Substitutions in a minibinder against a bacterial response regulator

The starting design was a 72-residue minibinder modelled against a bacterial response regulator, possibly just one domain of that protein. All structures and binding effects here were computed, not measured, and may be mistaken.

Target sequence: MNSDYILSIEDNNTDIVLMNRIFKKSIPEFAIKHITDGQEAMAYVESETFRSHLPKLILLDIKVPKLNGLEILKRFRKKEEFQAIPVVMMSSSDRKDEIEKAYELGANSFMEKPRTYPELSKALPALINYWIVYNK

Starting binder: HDEEADEDIRILESLFQQAVDEYRKNGGKGRKEILRRFQNLYDAFADDLKDNEKALKKIRSIYKKFLREVNQ

Predicted starting complex, target first:
Amino acid sequence: MNSDYILSIEDNNTDIVLMNRIFKKSIPEFAIKHITDGQEAMAYVESETFRSHLPKLILLDIKVPKLNGLEILKRFRKKEEFQAIPVVMMSSSDRKDEIEKAYELGANSFMEKPRTYPELSKALPALINYWIVYNK
Amino acid sequence: HDEEADEDIRILESLFQQAVDEYRKNGGKGRKEILRRFQNLYDAFADDLKDNEKALKKIRSIYKKFLREVNQ
């Protein structure tokens, strides 16, 4: 039986390693799948693999190579069949224009990435539990 | 030997070596950010290995080497 999973779209290798370890320690009931390239991410969400096993949540970094996260969000939200999947935008900054654009394009939430491991280790499980367990 | 701890040590050491190599190839730009990122990695691995004194000693040594190489 496949585990419920979160789709993470971002290319920062240290963040990927941190997130994997936090998931294993704090929320091991969920798998996390990382895609590090915006074009690869679009190909994946258009694939039969994606359609046959949808993520519970998408974590989408604004800055990814080849196709930035705001453009990915825009294209993903045009796919009416996937509209119920929550998308949380992730950024290392809190620029107001990026936040406003993310919500305009249909993000469910915007999270400035915590800068320290202790903060991330608390914030990430809280985010996942809200969107997957508590949000209806 | 705990096989999972040995794997963690290898992963951490590889990431630190890659970071040093990229930092030097990049002419030493972004020192504050690389230190921040790799402090976070060290903290995560140390927390996961907190009950394994041998592994903690090893990753502390790897981290100290990284700090010396980034500060050169």

The binder lay against the target mainly through its second helix. In the middle, binder L41 and F45, with L15 from helix 1, covered a patch formed by target T14, V17, L18 and R21, while binder N40, D43 and A44 met target Y117. At one end, binder E33, R36 and R37 reached target R115 and the N12 to T14 stretch. At the other, binder D8, D47 and D48 paired with target R21 and K25. Each mutant was compared with the template, meaning the best design up to that point.

1. L41->Y changed the helix 2 leucine that rested against target T14, V17 and L18. My read on the prediction: probably a loss in affinity. The tyrosine hydrogen-bonded to T14 and still touched T14 and V17, but lost L18, and binder E33 lost its salt bridge to target R115. The ring likely fitted this patch less well than leucine.

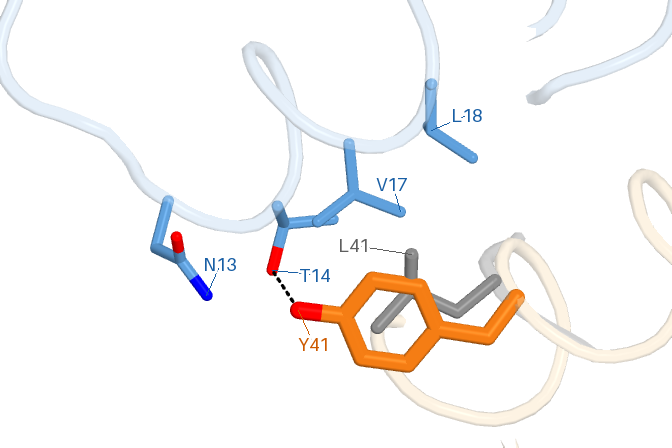
L41->Y beside target N13, T14, V17 and L18, with the old side chain gray, the new one orange and target residues blue. Dashes in these pictures mark polar contacts in a single prediction; the text goes by what most predictions agree on, which may be fewer bonds.

2. F38->W enlarged a helix 2 ring that touched target T14. As a result, predicted affinity was lost. The tryptophan made no lasting contact with the target, and neighbouring R37 lost its hydrogen bond to target N13. The larger ring may not have fitted where phenylalanine sat.

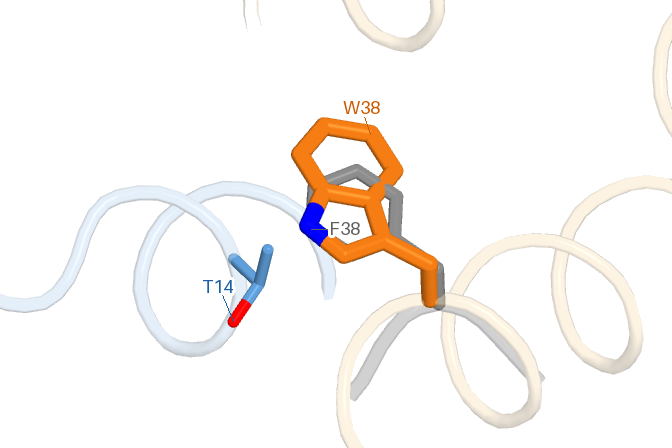
F38->W beside target T14.

3. E33->R reversed the charge of the helix 2 residue paired with target R115. Honestly, this mutant looked like a step backward in the model. The arginine found no partner, and binder R36 lost its hydrogen bond to the R115 backbone. Swapping attraction for repulsion probably loosened this end of the interface.

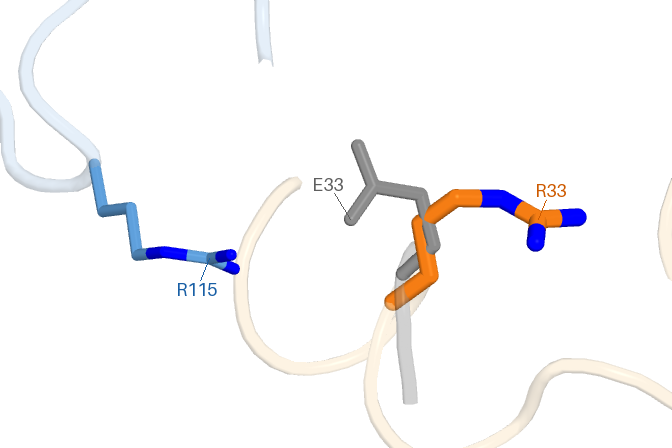
E33->R beside target R115.

4. F45->Y added a hydroxyl to the helix 2 ring lying against target V17 and R21. My read: probably no real difference in predicted affinity. Tyrosine kept both contacts, though binder L15 slipped off target V17 and binder L41 off target L18. The hydroxyl apparently added nothing useful, and the template stayed unchanged.

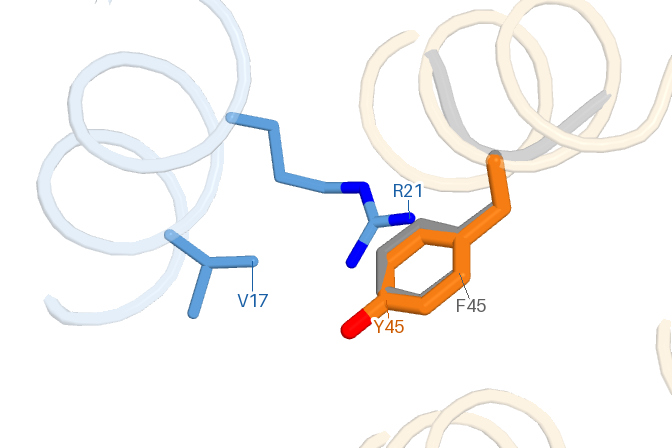
F45->Y beside target V17 and R21.

5. N40->Q lengthened a helix 2 side chain that hydrogen-bonded to the backbone of target R115 and Y117 and touched T116 and Y117. Computed affinity fell as a result. Glutamine kept the R115 bond and reached L18, but let go of Y117. Asparagine's shorter reach seemed better matched to this backbone.

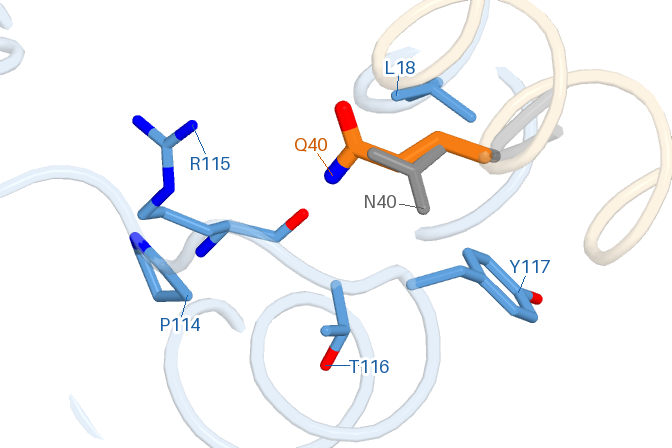
N40->Q among target L18, R115, T116 and Y117.

6. A44->E put a longer, charged side chain where the helix 2 alanine met target Y117. Honestly, it looked like a big step backward in predicted binding. Glutamate still touched Y117, but the binder moved, gaining helix 1 contacts while E33 and R36 came away from target R115. There was probably too little room for it.

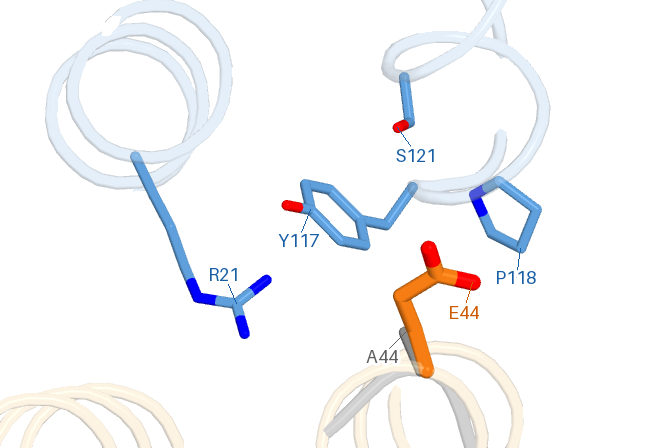
A44->E near target R21, Y117, P118 and S121.

7. A44->L tried a hydrophobic side chain at that same spot against target Y117. My read on the prediction: probably a large loss in affinity. The binder could no longer be placed reliably. With both glutamate and leucine faring badly, size seemed a likelier problem than charge.

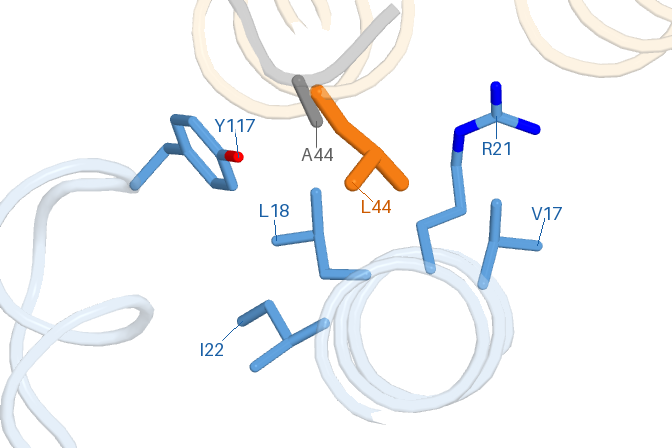
A44->L overlaid near target V17, L18, R21 and Y117.

8. Q18->K in helix 1 came with R36->D and D48->E in helix 2. Q18 had grazed target N13, R36 had held the R115 backbone, and D48 had paired with R21. Together they cost a great deal of predicted affinity. K18 touched N13 and E48 kept the salt bridge, but D36 made no stable contact and the binder repositioned. Losing R36's hold may have mattered, though the three effects could not be separated.

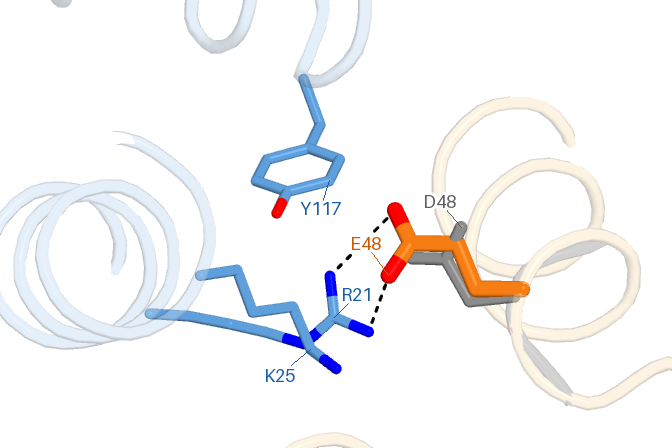
D48->E near target R21, K25 and Y117.

9. N40->R replaced the asparagine bonded to the backbone of target R115 and Y117. Honestly, the modelled mutant looked like a step backward. Arginine gained a salt bridge to target D15 and a bond to the P114 backbone, but lost the original hydrogen bonds, and binder E33 and R36 lost their polar links to R115. As with glutamine, extra length seemed to trade away better-placed interactions.

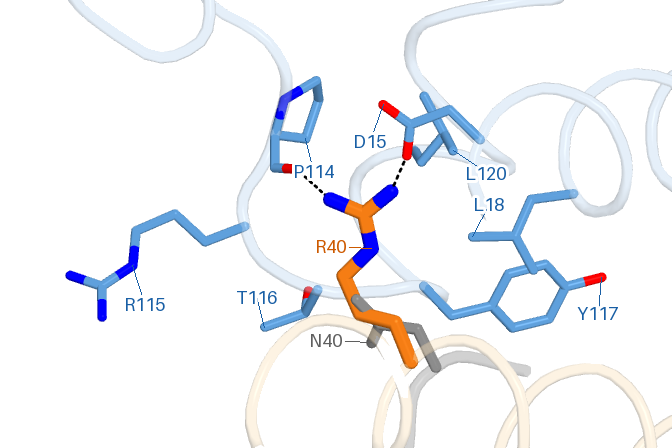
N40->R among target D15, L18, P114, R115 and Y117.

10. D8->K, R37->Q and N40->D changed a helix 1 salt bridge to target R21, hydrogen bonds to N12, N13 and T14, and the backbone bonds at R115 and Y117, respectively. My read: probably a large loss in predicted affinity. No dependable binding arrangement emerged. Lysine could repel R21, and aspartate lacks asparagine's side-chain hydrogen-bond donor, but neither was tested alone.

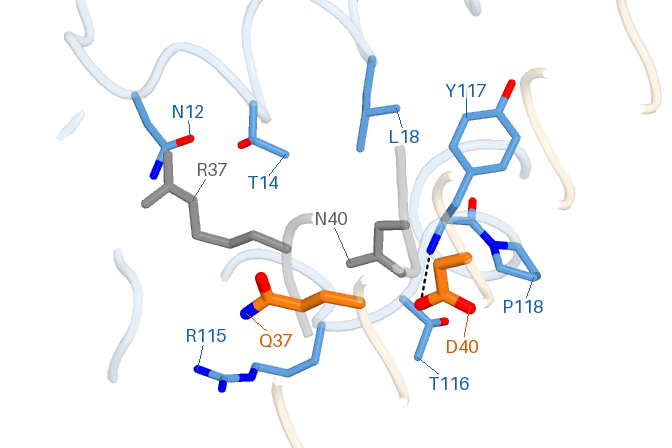
N40->D and R37->Q near target N12, T14, R115 and Y117.

11. R36->F, F45->M and D47->H all fell in helix 2. R36 had bonded to target R115, F45 had covered V17 and R21, and D47 had engaged K25 and Y117. Computed affinity dropped sharply as a result. F36 touched R115 without the hydrogen bond, M45 only brushed its partners, and H47 made no lasting contact. The damage may have been spread across all three sites.

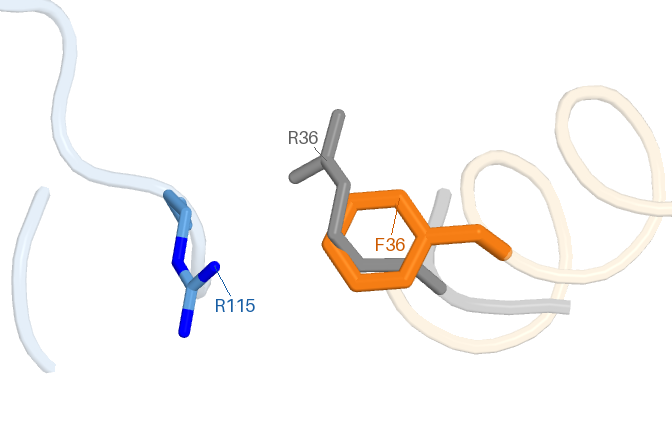
R36->F beside target R115.

12. R37->K, A44->Y and D47->K altered the residues facing target N12 to T14, Y117, and K25 with Y117, respectively. Honestly, the prediction looked like a major step backward. The model found no convincing complex. Bulk at 44 and a positive charge facing K25 were both plausible causes.

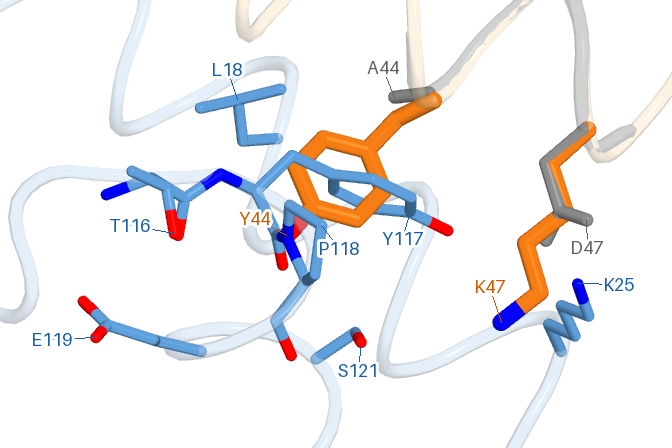
A44->Y and D47->K overlaid near target L18, K25 and Y117.

13. H1->S changed the binder's first residue, which had no regular contact with the target. My read on the prediction: probably a gain in affinity. Serine made no contact either, so the contacts did not explain the result. This mutant became the template.

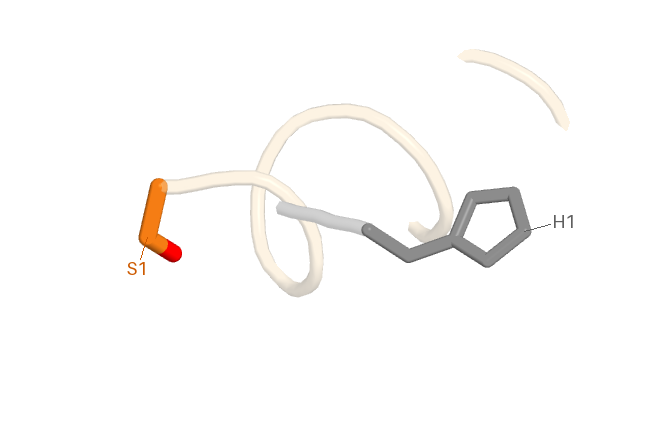
H1->S, with no target residue close enough to be drawn.

14. D43->M, A44->M and D47->E changed two residues against target Y117 and the one paired with K25. As a result, much predicted affinity was lost, and the binder had no reliable placement. This fitted the suspected crowding at 44, although the other substitutions may have contributed.

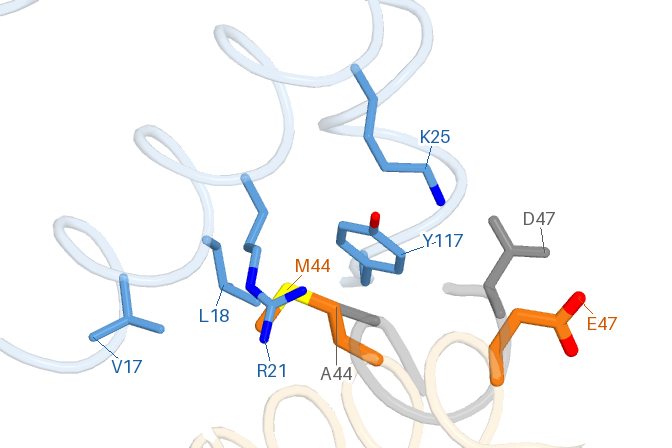
A44->M and D47->E near target V17, L18, R21, K25 and Y117.

15. L41->I, F45->Y and D47->N changed the two central residues over target T14, V17, L18 and R21, plus the partner of K25. Honestly, this looked like a step backward in computed binding. I41 kept leucine's contacts, Y45 touched only R21, and neither N47 nor binder D48 formed a salt bridge with K25. Since F45->Y alone had been about neutral, I suspected the lost charge pairing, without ruling out isoleucine.

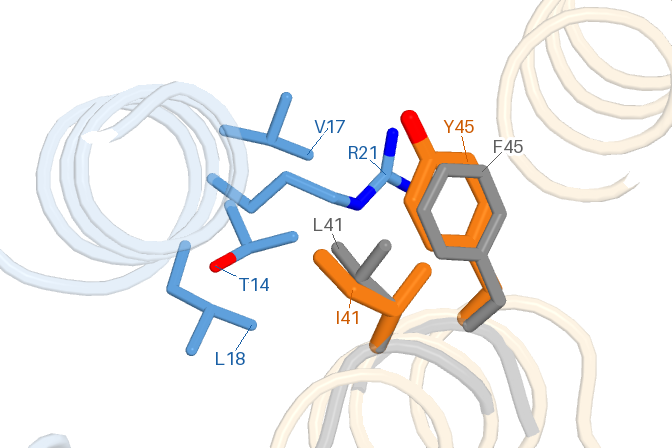
L41->I and F45->Y beside target T14, V17, L18 and R21.

16. R37->M, D47->E and D48->Y replaced residues that, in this template, bonded to target N12 and T14, paired with K25, and paired with both R21 and K25, respectively. My read: probably a large loss in predicted affinity. No trustworthy complex was obtained. Methionine's side chain bonds poorly to polar groups and tyrosine removed a negative charge, so either could have contributed.

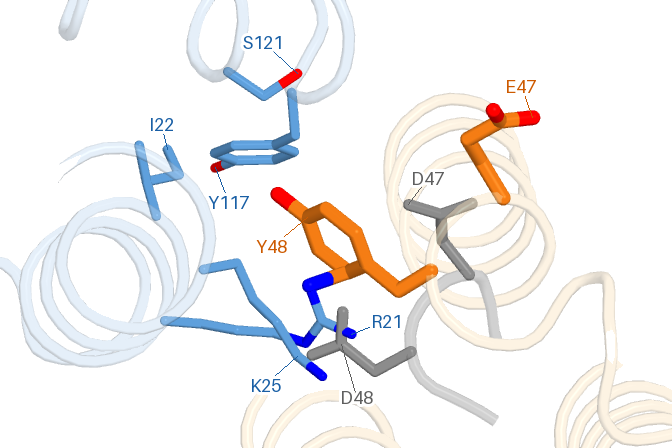
D48->Y and D47->E near target R21, K25 and Y117.

17. R37->E reversed the charge of the helix 2 residue that hydrogen-bonded to target N12 and T14. As a result, predicted affinity was gained, and this became the template. Glutamate bonded to N12 and still rested against T14, while binder F38 lost its T14 contact. The contacts alone did not explain the gain. These target partners are uncharged, which may be why either charge could engage them.

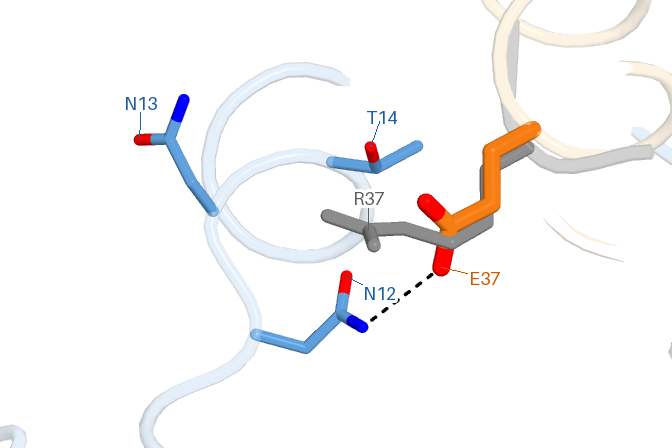
R37->E beside target N12, N13 and T14.

18. N26->S in a loop came with Q39->K and Y42->F in helix 2, all at positions without consistent target contact. Honestly, the mutant looked like an improvement in the model, and all three were kept. None of the new residues engaged the target, but binder E37 gained a hydrogen bond to target T14, while binder L15 left target V17. The effect was presumably indirect, and no single substitution could be credited.

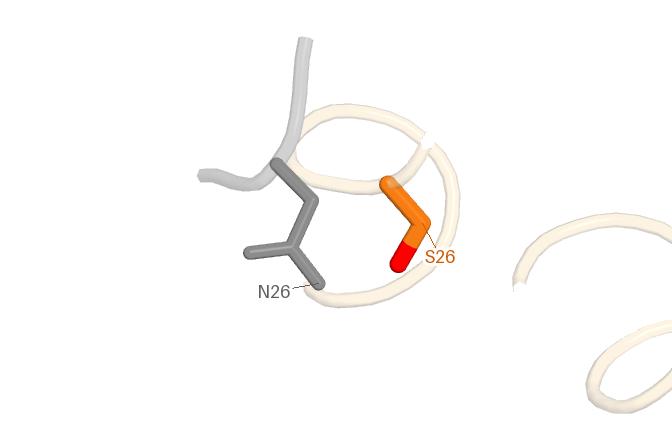
N26->S, with no target residue close enough to be drawn.

That mutant was the best overall, carrying H1->S, N26->S, R37->E, Q39->K and Y42->F. Its predicted binding was far better than the starting design's, and its interface was modelled with confidence.

Final binder: SDEEADEDIRILESLFQQAVDEYRKSGGKGRKEILREFKNLFDAFADDLKDNEKALKKIRSIYKKFLREVNQ

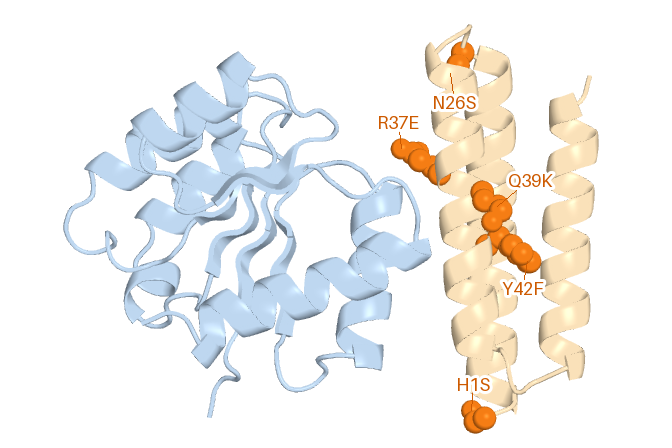
The final complex, with the target pale blue, the binder pale orange and side chains that differ from the start as orange spheres.

The predictions favored a binder whose second helix carried the interface, with leucine at 41 over target T14, V17 and L18, an aromatic ring at 45 against V17 and R21, and a small alanine at 44 against Y117. They favored asparagine at 40 for the backbone of target R115 and Y117, and glutamate at 37 for N12 and T14. The best design also kept R36 on the R115 backbone and acids facing the target's positive charges: E33 for R115, and D8, D47 and D48 for R21 and K25. Support for positions 8, 36, 47 and 48 came only from combined substitutions. The changes to avoid were bulk at 44, longer side chains at 40, large rings like tryptophan at 38 or tyrosine at 41, and a positive charge at 33. Positions away from the interface were worth varying, since most of the retained substitutions lay there.